User: The target is a bacterial response regulator transcription factor: MRGTSRSWRPPPFPEEALTEKEHRVLDLLAQGMTNKQIGAAVFLAEGTVKNYVSRIMEKLHAHTRTELALRAARRR
The starting antibody Fv, numbered sequentially along its heavy (H:) and light (L:) chains, is: VH: QVQLVQSGAEVKKPGASVKVSCKASGYTFTDHLINWVRQAPGQGLEWMGWIDPDDGDANYAQKVQGRVTMTADTSTSTAYMDLRSLRSDDTAVYYCARLDEVDDGSDDEGGVVWGQGTTVTVSS VL: DIVMTQTPLSLSVTPGQPASISCKSSQSLLYLYGTHLLYWYLQKPGQPPQLLIYEASKRFSGVPDRFSGSGSGTDFTLKISRVEAEDVGIYYCMQTYSPPPTFGQGTKVEIK

A model of the two together, with the target as the first chain:
């Protein structure tokens, strides 16, 4: 029962802007998976996963894949 | 309209090979994996592997590793599954499928599409 | 591999009566934000599987609201509130949480 506040607020813009598949791609990336491994998990071709990662980086204002992975891992 | 259309039924003898085709239409063929799933008579669904049409990489289920080759021809938007050294227990309906996770933000709410199935009968 | 176990394996149902199918996974399918990577398919006689439910509880486009999915963790249920003749076939659960994707063994639903 830790972490609940007396009033709920929606999270900052980044998570509201991501689709459910974008969230899954981000989580797999945060676990250290390659684009090929992510594609196998969500049934997308590797090049399509690359496009998802780029779009997630734009939505979350991350400048590198490493920055994105570190931010995603710390939110856990 | 997203569609997967498969080749017709095959009858084979043990030891032969079969090559099933799966023609995709209505979407960008190279964006999505093509999975192959089979169903023996009176049995459940068994995943066999997938092909990545973007680069030709494939991943096979352990049970068929070494006997199967999955390929894609991007010029015709067609995936192929070639199963060799056929045995009687390879008798099944073979499906190609997109099994993409459904995306809440998608107009079609999902990328799940199944071909109509190809019956392969292996008998001596 | 994640093992998916369905019960019962066969159901005989009077038209208009409810039906309930259980699917249990050998490990949790819970993903971020309460999402479960669990699907329900119906395979009508002579047809390929068709998607009914995704993420354990979300109805796919065009699926009648008499179909509902529920459950969490390792235990999932598909319910049909009033079975119709067109609902005859074999129902499968499937997981995509961990490769390879795996299916339950199927539940045959027929009208008595």
């Amino acid at each position: 029962m830790r972490g609940t506040s007396r009033s709920w607020r929606p999270p900052p813009f980044p998570e509201e802007a991501l689709t459910e598949k974008e969230h899954r791609v981000l989580d797999l990336l945060a676990q250290g998976m390659t684009n090929k491994q992510i594609g196998a998990a969500v049934f997308l071709a590797e090049g399509t996963v690359k496009n998802y990662v780029s779009r997630i980086m734009e939505k979350l204002h991350a400048h590198t894949r490493t920055e994105l992975a570190l931010r995603a891992a710390r939110r856990r | 309209q997203v569609q997967l259309v498969q080749s017709g039924a095959e009858v084979k003898k043990p030891g032969a090979s079969v090559k099933v085709s799966c023609k995709a239409s209505g979407y960008t063929f190279t964006d999505h994996l093509i999975n192959w799933v089979r169903q023996a008579p009176g049995q459940g669904l068994e995943w066999m592997g997938w092909i990545d049409p973007d680069d030709g990489d494939a991943n096979y289920a352990q049970k068929v590793q070494g006997r199967v080759t999955m390929t894609a021809d991007t010029s015709t938007s067609t995936a192929y599954m070639d199963l060799r050294s056929l045995r009687s227990d390879d008798t099944a309906v073979y499906y190609c499928a997109r099994l993409d996770e459904v995306d809440d933000g998608s107009d079609d709410e999902g990328g799940v599409v199944w071909g109509q199935g190809t019956t392969v009968t292996v008998s001596s | 591999d994640i093992v998916m176990t369905q019960t019962p394996l066969s159901l005989s149902v009077t038209p208009g009566q409810p039906a309930s199918i259980s699917c249990k996974s050998s490990q949790s399918l819970l993903y971020l934000y309460g999402t479960h990577l669990l699907y329900w398919y119906l395979q009508k006689p002579g047809q390929p599987p068709q998607l009914l439910i995704y993420e354990a509880s979300k109805r796919f486009s065009g699926v009648p609201d008499r179909f509902s999915g529920s459950g969490s963790g390792t235990d999932f249920t598909l319910k049909i509130s009033r079975v119709e003749a067109e609902d005859v076939g074999i129902y499968y659960c499937m997981q995509t949480y961990s490769p390879p994707p795996t299916f339950g063994q199927g539940t045959k639903v027929e009208i008595k």

Model: All structures are predicted, and each effect comes from comparing modelled interfaces, not from measurement.

User: What does replacing H:asparagine 35 with isoleucine do?

Model: H:Asn35 packs against target Phe43. The replacement is predicted to impair binding severely, leaving no reliable pose. A branched, nonpolar side chain may fit poorly here.

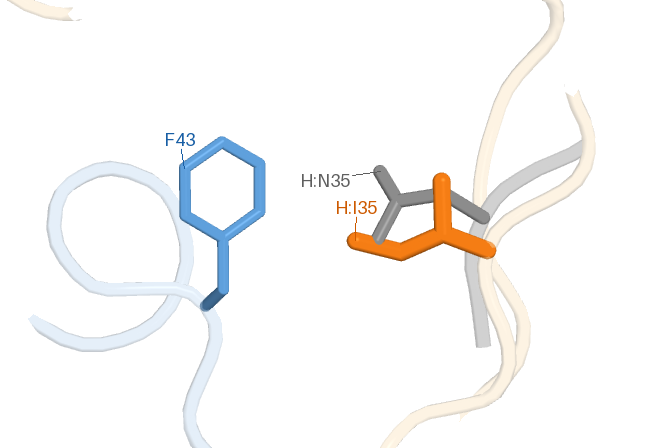
H:asparagine 35 to isoleucine beside target Phe43, with the old side chain gray, the new orange and the target blue. These views use one predicted model apiece and draw its polar contacts as dashes; the discussion ignores those that don't recur across predictions.

User: What about H:aspartate 31 to asparagine, H:aspartate 100 to tyrosine and L:lysine 58 to isoleucine?

Model: H:Asp31 hydrogen-bonds to target Ala45 and Thr48, H:Asp100 grazes Lys21 and Val42 through Leu44, and L:Lys58 forms a salt bridge with Glu20. The combination is expected to hurt badly. No dependable pose emerges, and no single replacement can be blamed.

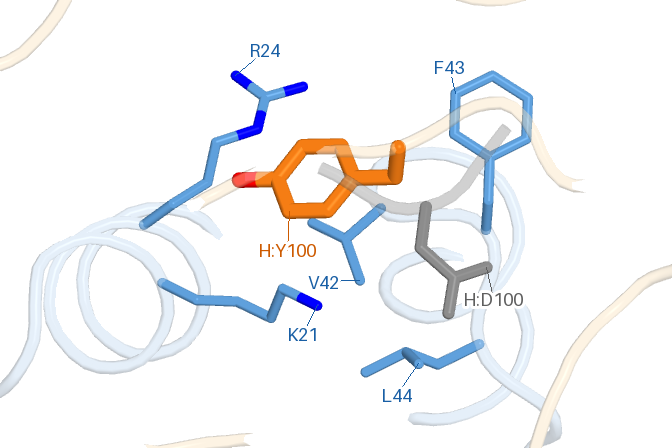
H:aspartate 100 to tyrosine near target Lys21, Arg24 and Val42 through Leu44.

User: And H:aspartate 54 to glutamine, H:aspartate 103 to asparagine and L:phenylalanine 60 to tyrosine?

Model: H:Asp54 hydrogen-bonds to the target's Gly47 backbone, H:Asp103 touches Thr19 and Lys21, and L:Phe60 has no stable contact. This design is predicted to boost binding greatly and becomes the template. The pose shifts, H:Gln54 keeps the hydrogen bond, and neither other residue holds a steady contact. Shedding negative charge near target Glu20 and Glu46 may ease repulsion, though the individual contributions are unknown.

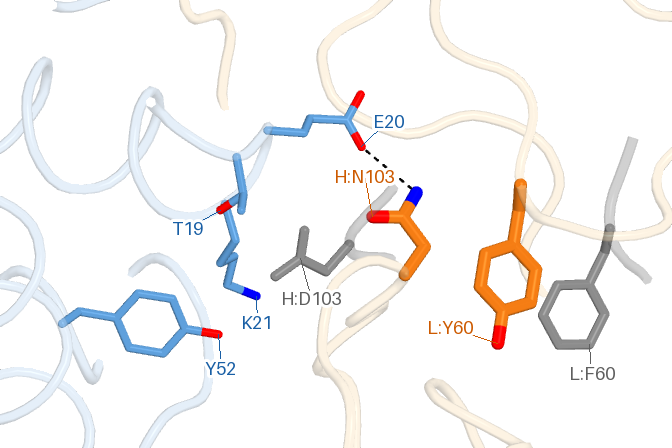
H:aspartate 103 to asparagine and L:phenylalanine 60 to tyrosine, with target Thr19, Glu20, Lys21 and Tyr52.

User: How does L:leucine 32 to glutamate fare?

Model: L:Leu32 only brushes target Gln31. Predicted binding is essentially unchanged, so the template stays. The glutamate finds no lasting partner, suggesting a peripheral position.

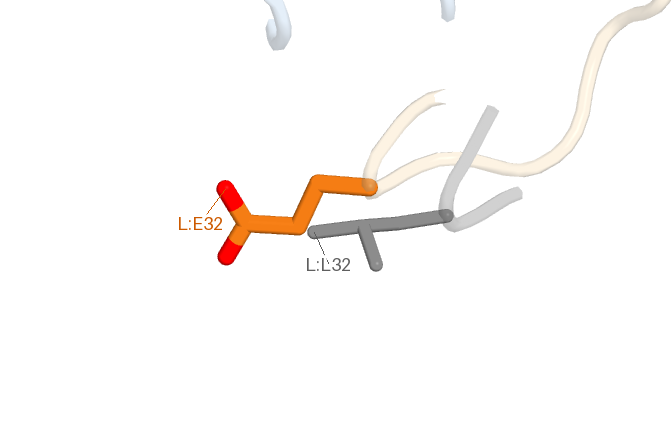
L:leucine 32 to glutamate, with no target residue close enough to draw.

User: What about L:threonine 35 to lysine?

Model: L:Thr35, in CDR-L1, hydrogen-bonds to target Asp27. The calculation favors the replacement, which joins the template. The lysine forms a salt bridge with target Glu20, and in the shifted pose H:Glu101 gains backbone hydrogen bonds with Lys21 and Val42. A long, positive side chain probably suits this acidic spot.

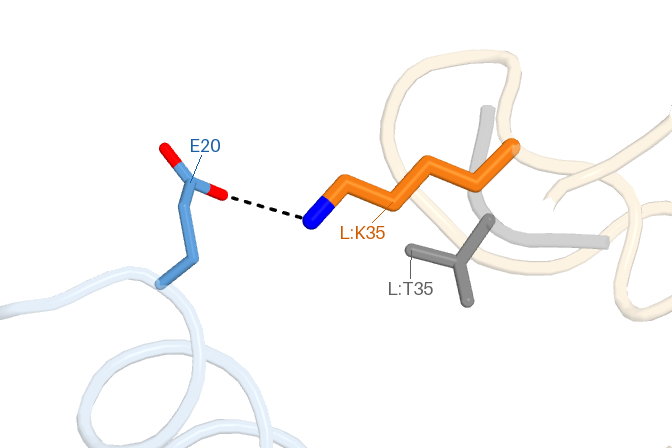
L:threonine 35 to lysine beside target Glu20.

User: And H:aspartate 108 to valine?

Model: H:Asp108, in CDR-H3, hydrogen-bonds to target Tyr52. The replacement is computed to be about neutral and is not kept. Valine makes no steady contact, so that bond seems dispensable.

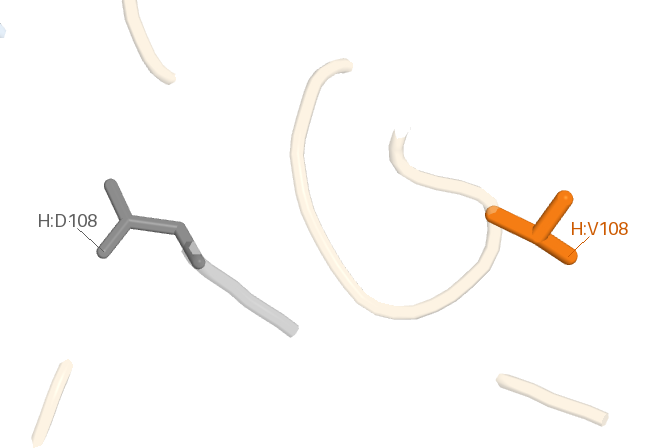
H:aspartate 108 to valine, with no target residue within drawing range.

User: What happens with L:threonine 96 to glutamine?

Model: L:Thr96, in CDR-L3, rests against target Phe43. The calculation disfavors this design. Glutamine touches the same ring, so the contacts do not explain the loss.

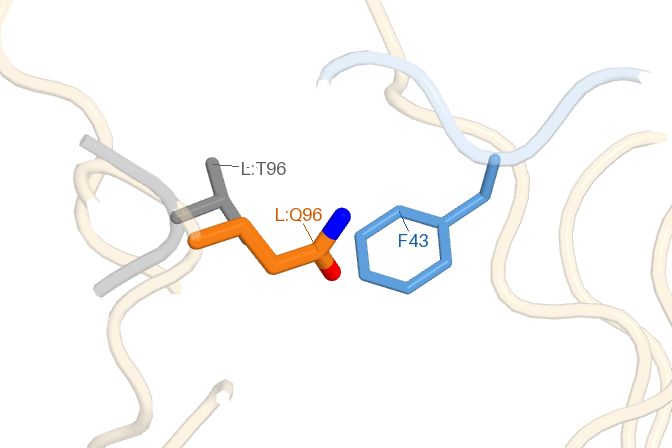
L:threonine 96 to glutamine beside target Phe43.

User: What about H:glutamate 101 to aspartate, H:glycine 105 to phenylalanine and L:leucine 37 to histidine?

Model: H:Glu101 forms a salt bridge with target Arg24 and backbone hydrogen bonds with Lys21 and Val42. H:Gly105 has no stable contact, and L:Leu37 grazes Arg24. Together the replacements are predicted to diminish binding sharply. H:Asp101 retains only the salt bridge, H:Phe105 meets target Asn51, Tyr52 and Arg55, and L:His37 meets Leu28. The pose shifts, and the lost hydrogen bonds may outweigh the new packing.

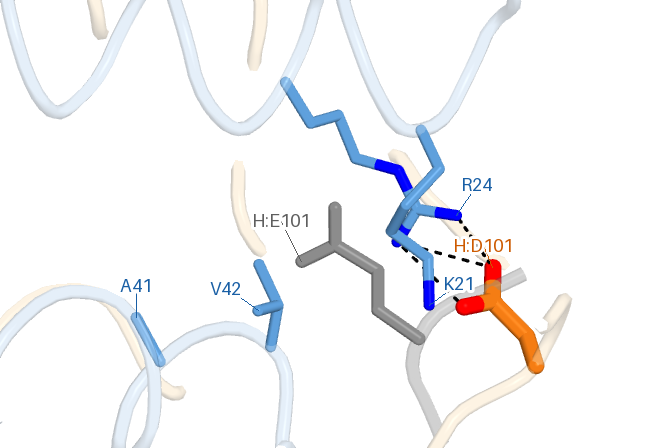
H:glutamate 101 to aspartate near target Lys21, Arg24, Ala41 and Val42.

User: And H:aspartate 100 to leucine?

Model: H:Asp100 lightly touches target Val42 through Leu44. Leucine is computed to be highly unfavorable, yielding no trustworthy pose. As with the earlier tyrosine, a larger, more hydrophobic residue may disturb the shape of CDR-H3.

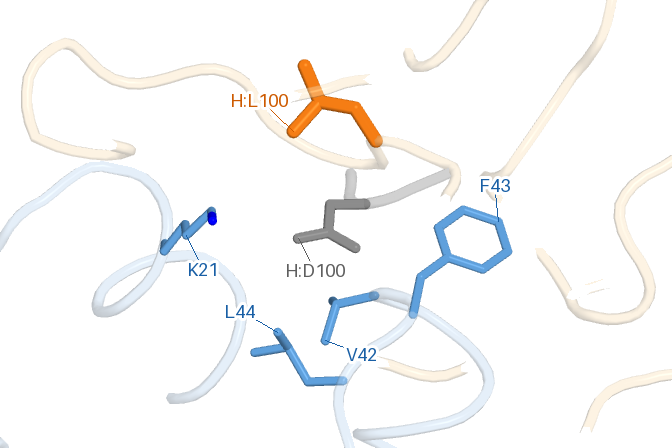
H:aspartate 100 to leucine near target Lys21 and Val42 through Leu44.

User: How about H:leucine 33 to phenylalanine, H:aspartate 108 to tryptophan and L:tyrosine 33 to arginine?

Model: H:Leu33 packs on target Phe43 and Leu44 and shares a backbone hydrogen bond with Phe43. H:Asp108 bonds to Tyr52, while L:Tyr33 contacts Asp27 and Arg76. The set is expected to hurt considerably. Yet H:Phe33 extends its packing to target Gly39, Ala40 and Ala45, H:Trp108 lies against Tyr52, and L:Arg33 pairs with Asp27. Crowding is possible, but the contacts reveal no clear cause.

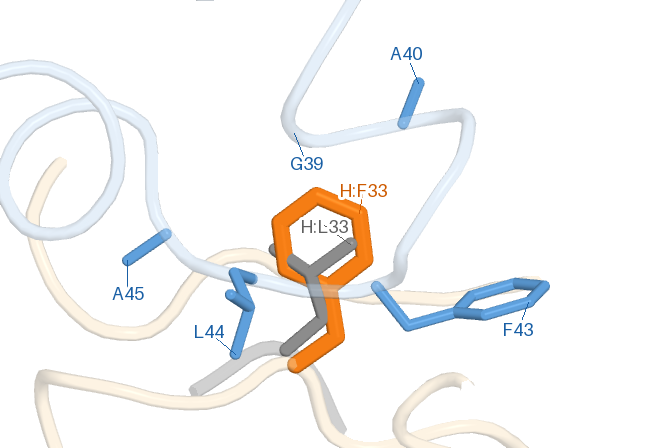
H:leucine 33 to phenylalanine near target Gly39, Ala40 and Phe43 through Ala45.

User: What about H:leucine 33 to glutamine with H:glutamate 101 to arginine?

Model: These residues hold the target's Phe43 and Arg24, respectively. The pair is predicted to impair binding drastically, and no convincing pose remains. Glutamine may suit the hydrophobic patch poorly, and arginine could repel target Lys21 and Arg24.

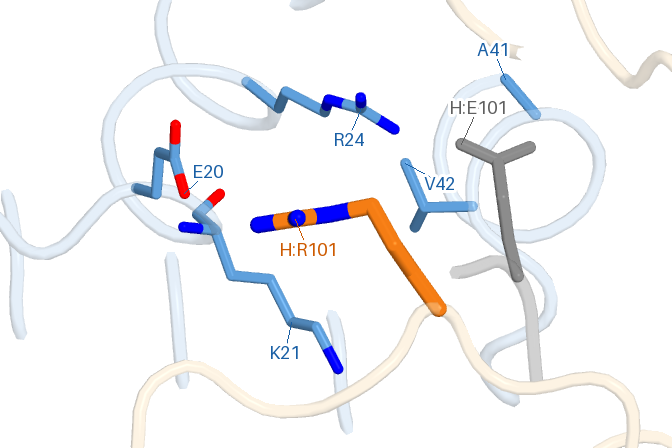
H:glutamate 101 to arginine near target Glu20, Lys21, Arg24, Ala41 and Val42.

User: And H:leucine 99 to proline with H:glutamate 101 to phenylalanine?

Model: H:Leu99 skims target Phe43, and H:Glu101 pairs with Arg24. This design is strongly disfavored by the calculation. Proline packs on Phe43 and phenylalanine on Lys21, Arg24, Val42 and Leu44, but the pose shifts. Salt bridges to target Arg24 and Lys36 disappear, which packing probably cannot offset.

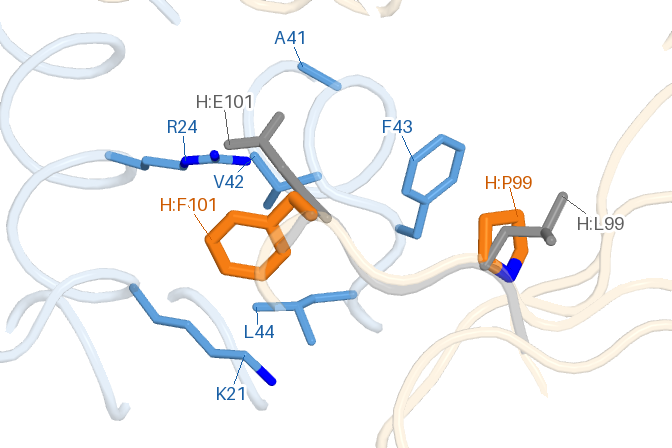
H:leucine 99 to proline and H:glutamate 101 to phenylalanine, with target Lys21, Arg24 and Ala41 through Leu44.

User: What about H:aspartate 31 to phenylalanine with H:aspartate 52 to serine?

Model: H:Asp31 hydrogen-bonds through its backbone to target Ala45 and Thr48. H:Asp52 pairs with Lys36 and contacts Ala45 and the Glu46 backbone. The replacements are expected to help, and both enter the template. H:Phe31 preserves the backbone bonds, while H:Ser52 merely brushes Ala45. H:His32 now packs on target Leu44, and H:Trp50 on Phe43. Closer packing and less charge near Glu46 may explain the gain, though neither replacement is isolated.

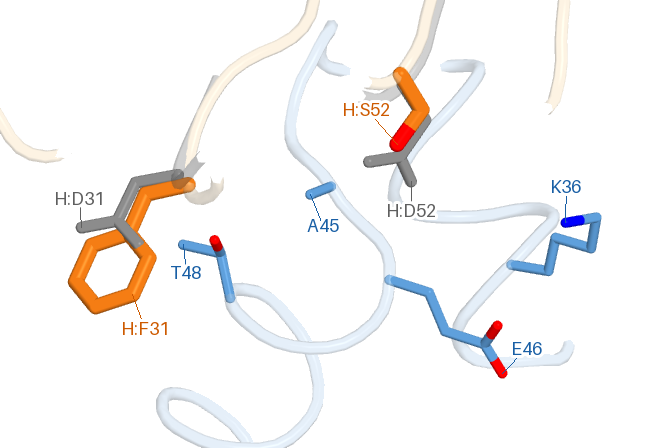
H:aspartate 31 to phenylalanine and H:aspartate 52 to serine, with target Lys36, Ala45, Glu46 and Thr48.

User: How does H:leucine 99 to tyrosine fare?

Model: H:Leu99 has only slight contact with target Phe43. Tyrosine is predicted to diminish binding greatly. It packs on Phe43, but the pose shifts, H:Trp50 leaves that ring and H:Glu101 loses its backbone bonds. Like proline, it may disturb the base of CDR-H3.

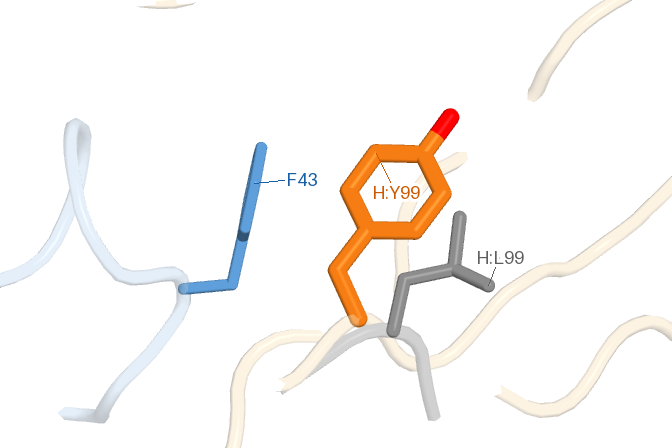
H:leucine 99 to tyrosine beside target Phe43.

User: And H:histidine 32 to leucine?

Model: H:His32 lies against target Leu44. The replacement is computed to be unfavorable. Leucine only grazes Phe43 through Ala45, and the shifted pose pulls H:Asn35 and H:Trp50 off Phe43. The flat histidine ring probably seats CDR-H1 better.

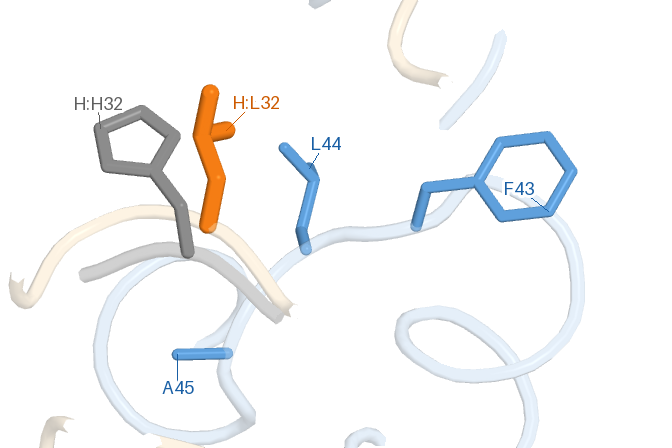
H:histidine 32 to leucine near target Phe43, Leu44 and Ala45.

User: Which design is best overall, and what does this target want?

Model: The best is predicted to bind far better than the start. It carries H:Phe31, H:Ser52, H:Gln54, H:Asn103, L:Lys35 and L:Tyr60: VH: QVQLVQSGAEVKKPGASVKVSCKASGYTFTFHLINWVRQAPGQGLEWMGWISPQDGDANYAQKVQGRVTMTADTSTSTAYMDLRSLRSDDTAVYYCARLDEVNDGSDDEGGVVWGQGTTVTVSS VL: DIVMTQTPLSLSVTPGQPASISCKSSQSLLYLYGKHLLYWYLQKPGQPPQLLIYEASKRYSGVPDRFSGSGSGTDFTLKISRVEAEDVGIYYCMQTYSPPPTFGQGTKVEIK

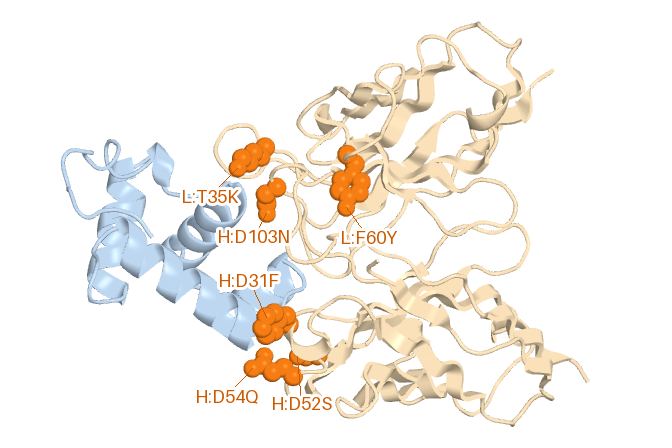
The final complex, with the target pale blue, the binder pale orange and changed side chains as orange spheres.

The predictions favor enclosing target Phe43 and Leu44 with the ring of H:His32, hydrophobic H:Leu33 and H:Trp50, and compact H:Asn35 and L:Thr96. Backbone hydrogen bonds from H:Phe31 and H:Leu33 secure that target loop.

They also favor matched charges: L:Lys35 at target Glu20, H:Glu101 at Arg24, and H:Asp55 and H:Asp57 at Lys36. Neutral polar residues at H:52, H:54 and H:103 appear suitable, although they only arrive in combinations. L:32 and H:108 each tolerate a replacement without gain.

The calculations argue against larger side chains at H:Leu99, H:Asp100 and L:Thr96, and against replacing H:His32 or H:Asn35 with aliphatic residues. Every design altering H:Leu33 or H:Glu101 is also disfavored, always alongside other replacements. Extra packing appears to offer little when it displaces the existing polar contacts.